# Fitting a helical minibinder to a diguanylate cyclase

A protein surface that mixes exposed aromatic rings with charged side chains poses a chemical problem. Covering the rings releases water, which is favorable, but covering a charge is costly unless a partner replaces the water it loses. This site, on a diguanylate cyclase from Burkholderiales, is such a surface, and a 73-residue minibinder approaches it with two helices.

Target sequence: MRISLSRGLDSGPGELDVELFEYSLDWLLEAHRRYGEPVFSLICLRLSNMPQVAAALGEAQGQALVDSLLVRFVDSVRAADRCTQTGDDTLWLLLPYTDGEARMKVEQRLRRLSDLFEDQSPAIGLQVGGVTAPMDLRMHEDAGILMERVASRLS

Starting binder: MDDEDRRESRLEFLDEQFKRLFEIVGARRQEAAEFIAEHPGDGDAVADAAEEFARFLRKAEYFAPFMERILFR

Predicted complex (target, then binder):
Amino acid sequence: MRISLSRGLDSGPGELDVELFEYSLDWLLEAHRRYGEPVFSLICLRLSNMPQVAAALGEAQGQALVDSLLVRFVDSVRAADRCTQTGDDTLWLLLPYTDGEARMKVEQRLRRLSDLFEDQSPAIGLQVGGVTAPMDLRMHEDAGILMERVASRLS
Amino acid sequence: MDDEDRRESRLEFLDEQFKRLFEIVGARRQEAAEFIAEHPGDGDAVADAAEEFARFLRKAEYFAPFMERILFR
């Protein structure tokens, strides 16, 4: 799997350690609350049936399939977007300048990427959820609280 | 409200966020130093820790222009 931050050649995803991702989300939340801008979106993706995939394909092939899908997800975002992984099965995307309509298009694209593997048995289970500032923000949510809320409402 | 006051407030916010980022980077550098100290004489461990921190630092460095573009667009 080749996920990398290229120095000016690849405007692909900014893969961050989770602490830098949360830092990024926290300051976007605070900036929006102080200044009313920018609009931004947060998306959570969870692979809900990794044990079943591993049982059906074997661990090596199951891992290779999941790695391939994650690369496709990460390659689908822009240079200004940020991403991180939590646990073994969850990817987070932070999308500056992305309103609710644009977020829905991104979510649809991500679901279509997982559909490329629909002929697997079992099919890959993908859960997706997200929020967009300001319409989906609640008072007094820091990055951790907001991420927990989004992760609890995947579909 | 005064546009100059809003601009100054955004500069102060940016300064606050750089200070926080510097603290995060510093903590990660200290973790690398502690790992190296726990593996005396292990040149592979030293190289791995230095590379991991360098990669982390490069990710953090992209953050400054990102914040500036967002706040002062």
């Amino acid at each position: 799997m080749r996920i990398s931050l290229s120095r000016g050649l690849d405007s692909g995803p900014g893969e961050l350690d989770v602490e830098l991702f949360e830092y990024s989300l926290d300051w976007l939340l605070e900036a929006h609350r102080r200044y009313g801008e920018p609009v931004f979106s947060l998306i959570c993706l969870r692979l809900s049936n990794m044990p079943q995939v591993a049982a059906a394909l074997g661990e090596a092939q199951g891992q290779a399939l999941v790695d391939s899908l994650l690369v496709r997800f990460v390659d689908s975002v822009r240079a200004a977007d940020r991403c991180t992984q939590t646990g073994d099965d969850t990817l987070w995307l932070l999308l500056p300048y992305t309103d609710g309509e644009a977020r829905m298009k991104v979510e649809q694209r991500l679901r279509r990427l997982s559909d490329l593997f629909e002929d697997q048995s079992p099919a890959i289970g993908l859960q997706v959820g997200g929020v967009t500032a300001p319409m989906d923000l609640r008072m007094h949510e820091d990055a951790g609280i907001l991420m927990e809320r989004v992760a609890s409402r995947l579909s | 409200m005064d546009d100059e006051d809003r601009r100054e407030s955004r500069l102060e916010f940016l300064d606050e966020q750089f200070k926080r980022l510097f603290e995060i980077v510093g903590a990660r550098r200290q973790e690398a130093a502690e790992f190296i100290a726990e593996h005396p004489g292990d040149g592979d461990a030293v190289a791995d820790a230095a590379e991991e921190f360098a990669r982390f630092l490069r990710k953090a460095e992209y953050f400054a222009p990102f914040m500036e573009r967002i706040l002062f667009r």

Every structure and effect described here comes from computer prediction, not measurement. Each step makes one substitution in the parent sequence, meaning the best design so far, and is compared with it.

## The Tyr23 flank and the margins of the site

What does R20Q do in the binder's first helix? It is predicted to weaken binding. Binder Arg20 lies against target Tyr23, whereas the glutamine variant has no reliable placement on the target. Glutamine is shorter and neutral, so lost reach or lost positive charge near target Asp26 could be responsible.

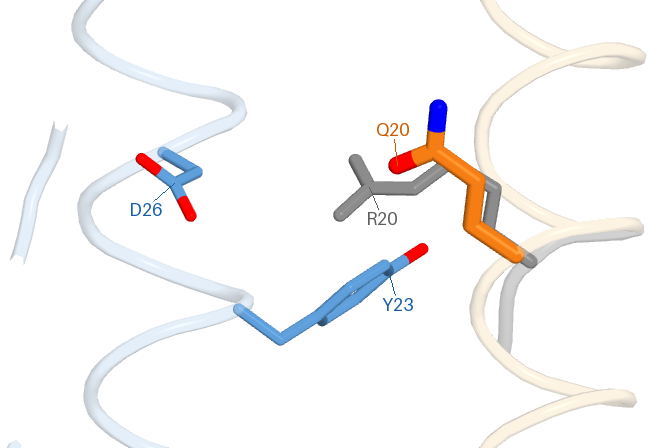
R20Q near target Tyr23 and Asp26, with the old side chain gray, the new one orange and target residues blue. In every panel, a dashed line is a polar contact in that particular model; a bond that most other predictions lack is treated as absent in the text.

How does Y62V, in the second helix, compare? It ranks about level with the parent sequence, which is kept. Binder Tyr62 only grazes target Arg82, and valine makes no lasting contact. Elsewhere, binder Ala60 gains packing on target Leu20, while binder Lys59 loses a hydrogen bond to the backbone of target Glu15. The ring appears to contribute little here.

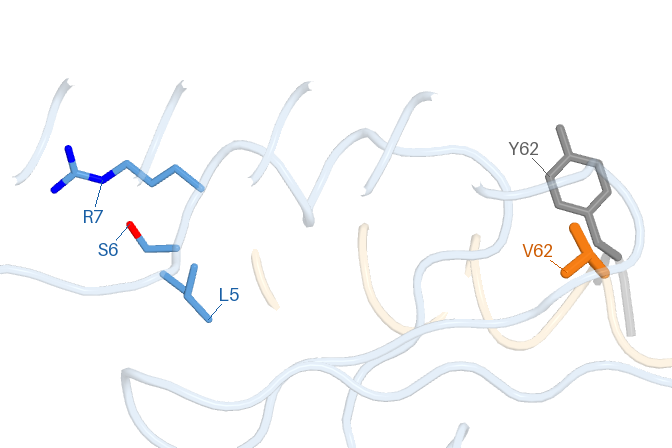
Y62V with target Leu5, Ser6 and Arg7.

What follows from F18M in the first helix? The variant ranks higher and becomes the parent sequence. Phenylalanine and the more flexible methionine both merely brush target Tyr23, so direct contact does not explain the gain. Binder Lys59 adds hydrogen bonds to the backbone of target Asp10 and Gly12, which may reflect a subtle change in how the binder sits.

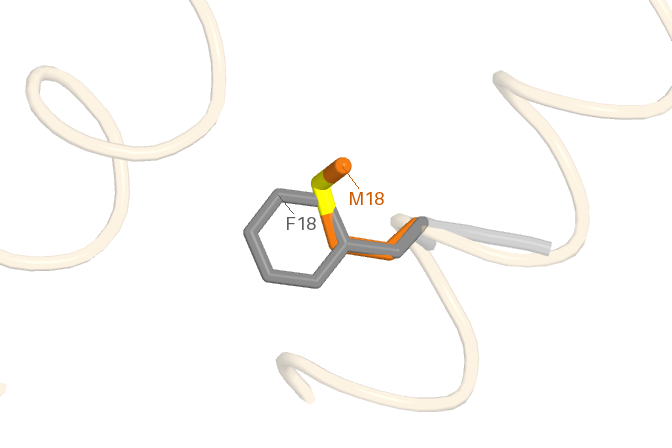
F18M, with no target residue close enough to be drawn.

## Around target Tyr35, Leu20 and Tyr97

How does R10V fare, near the start of the first helix? It ranks lower. Binder Arg10 packs against target Tyr35 and forms a salt bridge with target Glu37; valine keeps the packing but cannot pair with a charge. Contacts also shift on the second helix, where Lys59 loses its two new hydrogen bonds. The missing salt bridge is the most direct explanation.

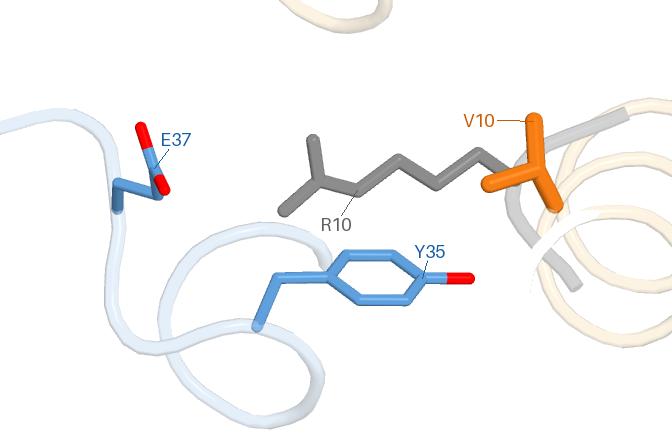
R10V with target Tyr35 and Glu37.

What is the effect of A60M in the second helix? Predicted binding weakens sharply. Binder Ala60 sits just within reach of target Leu20, and with methionine the complex has no dependable arrangement. Although methionine suits leucine chemically, there is probably too little room for it.

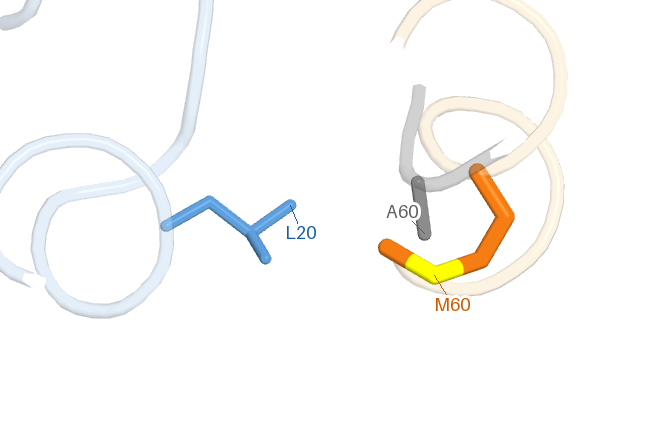
A60M beside target Leu20.

What happens with R73G, at the binder's last residue? The ranking is essentially unchanged, and the parent sequence stays. Binder Arg73 rests on target Tyr97, a contact that glycine gives up, and binder Lys59 loses its hydrogen bond to target Asp10. Neither seems essential, perhaps because contacts made by a mobile tail or with a flexible loop add little stability.

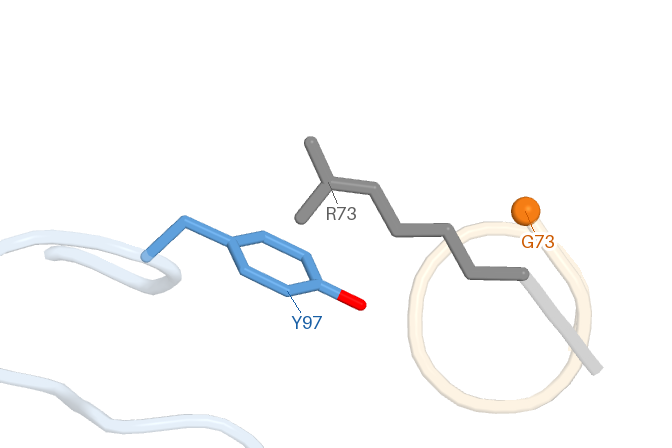
R73G beside target Tyr97.

## The aromatic face and its charged border

Where does L21Q leave the design? It ranks far lower. Binder Leu21, in the first helix, packs against target Tyr23, and the glutamine variant cannot be placed with confidence. Leucine gives the ring a nonpolar cover, whereas an amide in the same place would likely be buried without hydrogen-bond partners.

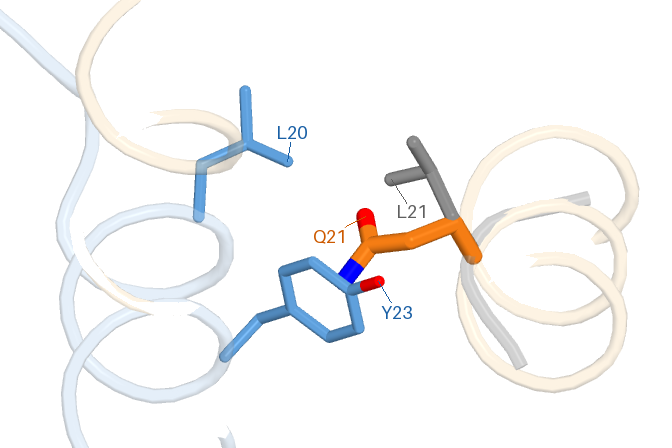
L21Q laid onto the parent's pose, with target Leu20 and Tyr23.

What does F66I do in the second helix? It is predicted to weaken binding. Binder Phe66 spans target Arg82 and Pro96, but isoleucine reaches only Arg82. Binder Lys59 also trades its backbone hydrogen bonds for a salt bridge with target Asp17. A flat ring packs well against proline, and a shorter, branched side chain seems a poor replacement despite being hydrophobic.

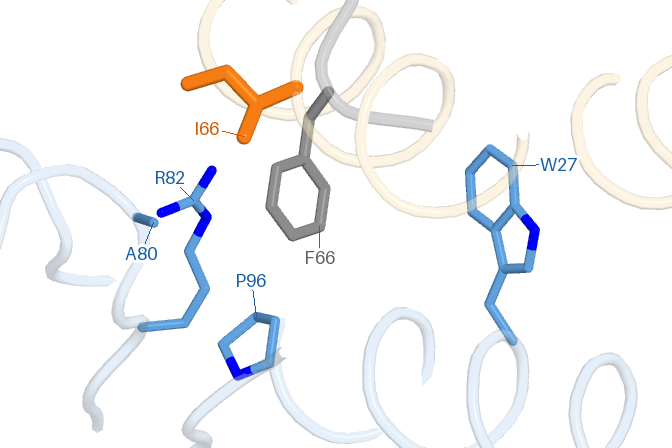
F66I with target Trp27, Ala80, Arg82 and Pro96.

How does Q17E, in the first helix, turn out? The variant ranks lower. Glutamate keeps both contacts of binder Gln17, a backbone hydrogen bond with target Tyr23 and packing on target Trp27, while binder Lys59 loses its bond to target Gly12. These contacts explain little. With shape nearly unchanged, the likely cost is a negative charge beside tryptophan and near target Glu30.

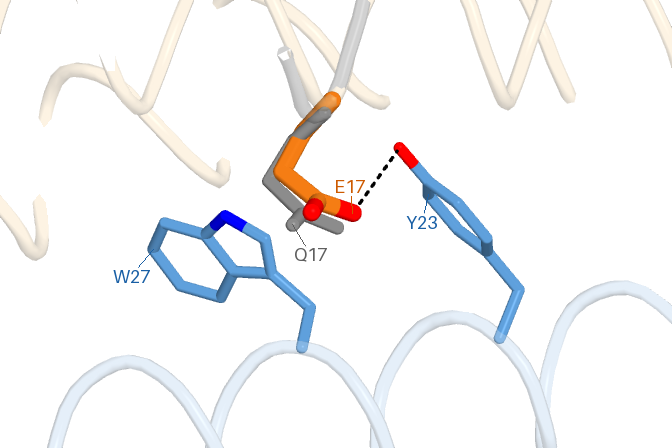
Q17E with target Tyr23 and Trp27.

What comes of R20D? Binding is predicted to weaken greatly. Binder Arg20 only skims target Tyr23 in this parent sequence, yet the aspartate variant finds no reliable pose. Neutralizing this position hurt, and reversing its charge costs more, albeit in a slightly different parent. That pattern suggests an electrostatic preference set by target Asp26 and Glu30.

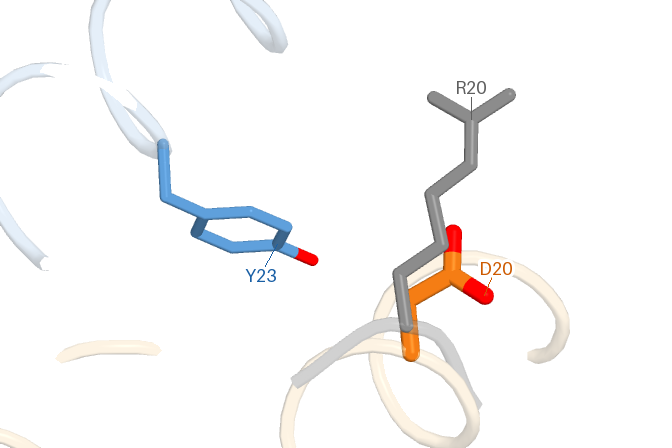
R20D beside target Tyr23.

How does R10Y compare with the parent sequence? It ranks lower. The new tyrosine hardly meets target Tyr35, and the salt bridge from binder Arg10 to target Glu37 is gone. Valine and tyrosine differ greatly in size, but both lose that bridge, which supports the idea that this position needs a long, positive side chain.

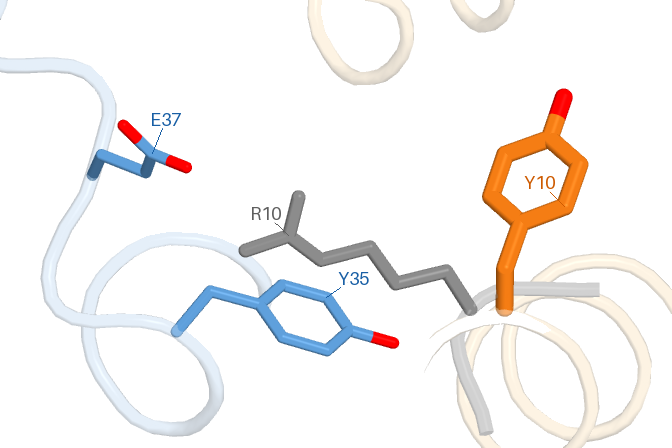
R10Y with target Tyr35 and Glu37.

## Target Ser24, Arg82 and the neighboring rings

What does F63E do in the second helix? It is predicted to strengthen binding greatly, and the variant becomes the parent sequence, with Met18 retained. Binder Phe63 lies against target Leu16, Leu20, Tyr23 and Ser24. Glutamate still touches Leu16, but now hydrogen-bonds to Ser24 and forms a salt bridge with target Arg82, against which it also packs. The carboxylate probably satisfies polar groups that the ring could not.

The change reaches across the interface: binder Gln17 gains a hydrogen bond and binder Arg20 a salt bridge, both with target Glu30, while binder Ala60 settles against target Leu20.

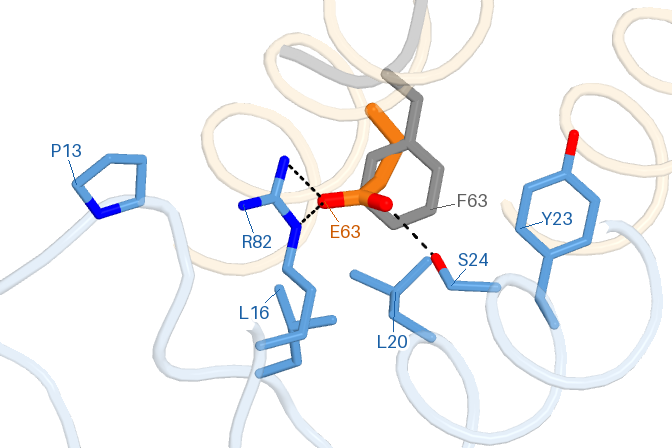
F63E with target Pro13, Leu16, Leu20, Tyr23, Ser24 and Arg82.

What happens one helical turn along, with M67Q? The design ranks far lower. Binder Met67 packs against both target Tyr23 and Trp27, and the glutamine variant has no trustworthy pose. The two side chains are similar in length, so polarity is the likely cause: methionine's sulfur and methyl group suit aromatic rings better than an amide that prefers water.

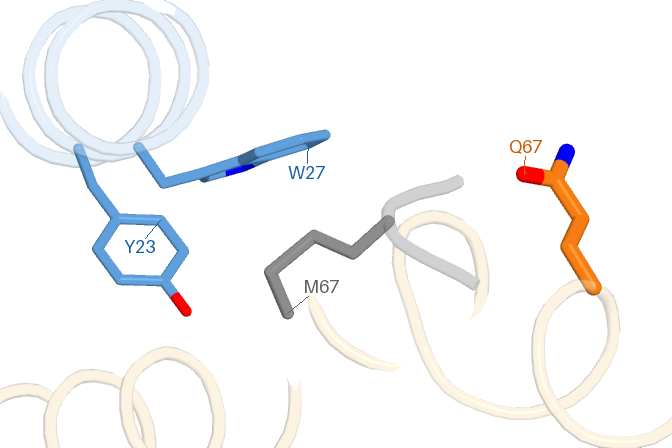
M67Q laid onto the parent's pose, with target Tyr23 and Trp27.

How does F66Q fare? Predicted binding is weaker. In this parent sequence, binder Phe66 touches target Trp27, Arg82 and Pro96, of which glutamine retains only Arg82. The hydrogen bond from binder Gln17 to target Glu30 also disappears. Both isoleucine and glutamine miss Pro96, pointing to the ring's breadth and reach as the useful features.

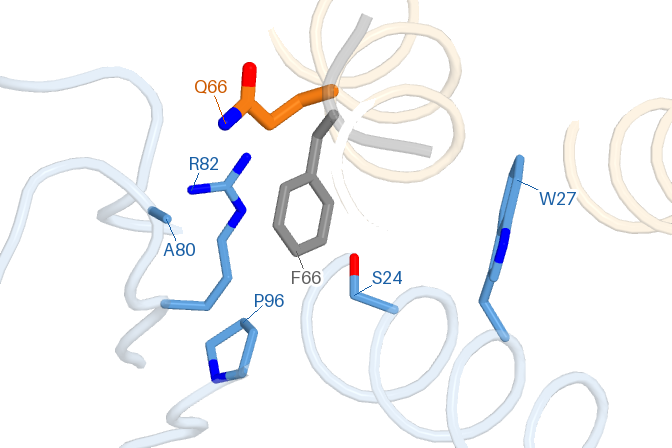
F66Q with target Ser24, Trp27, Ala80, Arg82 and Pro96.

What is the result of I24A in the first helix? It ranks much lower. Binder Ile24 presses on target Tyr23, while alanine is too short to hold any contact. Binder Phe56 picks up packing on target Glu19, without making up the difference. Since alanine is nonpolar and favors helices, the loss most likely comes from an unfilled space beside the ring.

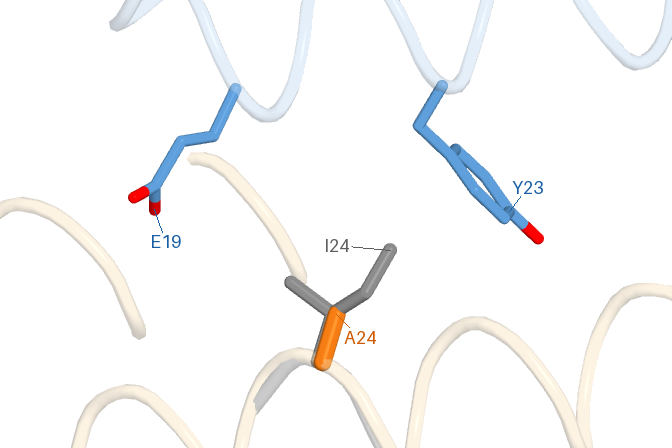
I24A with target Glu19 and Tyr23.

What does F13T do, earlier in the same helix? It is predicted to weaken binding severely. Binder Phe13 nestles among target Trp27, Glu30, Ala31, Arg34 and Tyr35, and with threonine no convincing complex emerges. A small, polar side chain presumably cannot fill this hollow, and threonine's branching is also less suited to a helix.

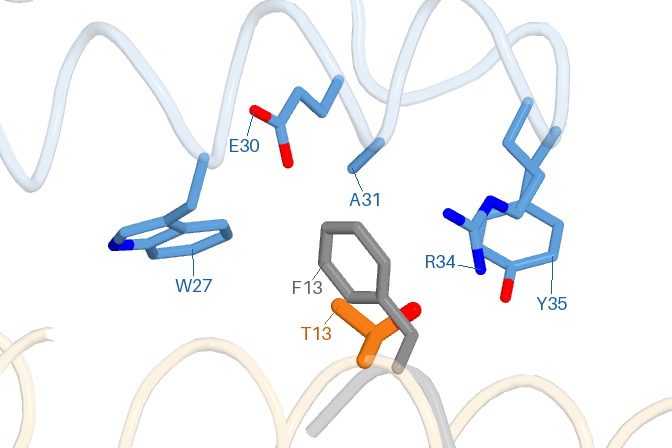
F13T laid onto the parent's pose, with target Trp27, Glu30, Ala31, Arg34 and Tyr35.

Where does M67S place the design? It ranks far below the parent sequence. Serine replaces the binder methionine that bridges target Tyr23 and Trp27, and the variant's position on the target is uncertain. Long and short polar replacements both fare badly, consistent with a need for nonpolar packing between these rings.

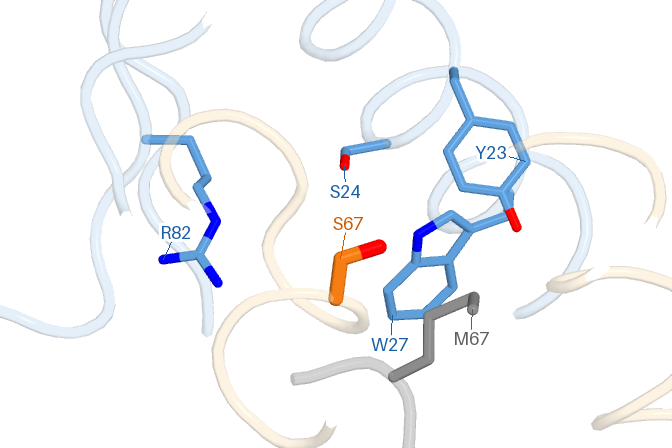
M67S laid onto the parent's pose, with target Tyr23, Ser24, Trp27 and Arg82.

## What this target wants

The best design overall carries F18M and F63E. It ranks far higher than the starting binder, and its interface is predicted with confidence.

Final binder: MDDEDRRESRLEFLDEQMKRLFEIVGARRQEAAEFIAEHPGDGDAVADAAEEFARFLRKAEYEAPFMERILFR

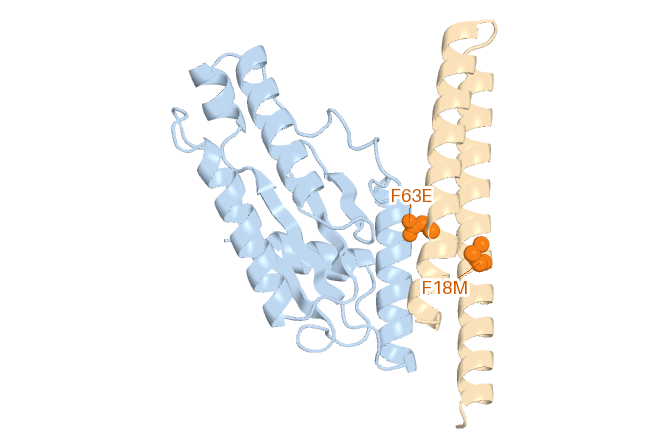
The final complex, with the target pale blue, the binder pale orange and the side chains that differ from the start as orange spheres.

The predictions favor a well-filled nonpolar cover over target Tyr23 and Trp27. Binder Leu21 and Ile24 pack on the tyrosine, Met67 bridges both rings, and the aromatic Phe13 and Phe66 extend the cover toward target Tyr35 and Pro96. Binder position 60, facing target Leu20, appears to need a small side chain.

Around that core, the predictions favor matched polar groups. Binder Glu63, the source of the largest gain, pairs with target Ser24 and Arg82. Binder Arg10 meets target Glu37, Arg20 meets target Asp26 and Glu30 in the final model, and neutral Gln17 hydrogen-bonds to Glu30. Methionine is preferred to phenylalanine at binder position 18, for reasons that remain unclear, while positions 62 and 73 tolerate the smaller residues tried.

The changes to avoid, on these predictions, are polar or undersized side chains in the nonpolar core, added bulk at binder position 60, loss of arginine at 10 or 20, and negative charge at 17 or 20.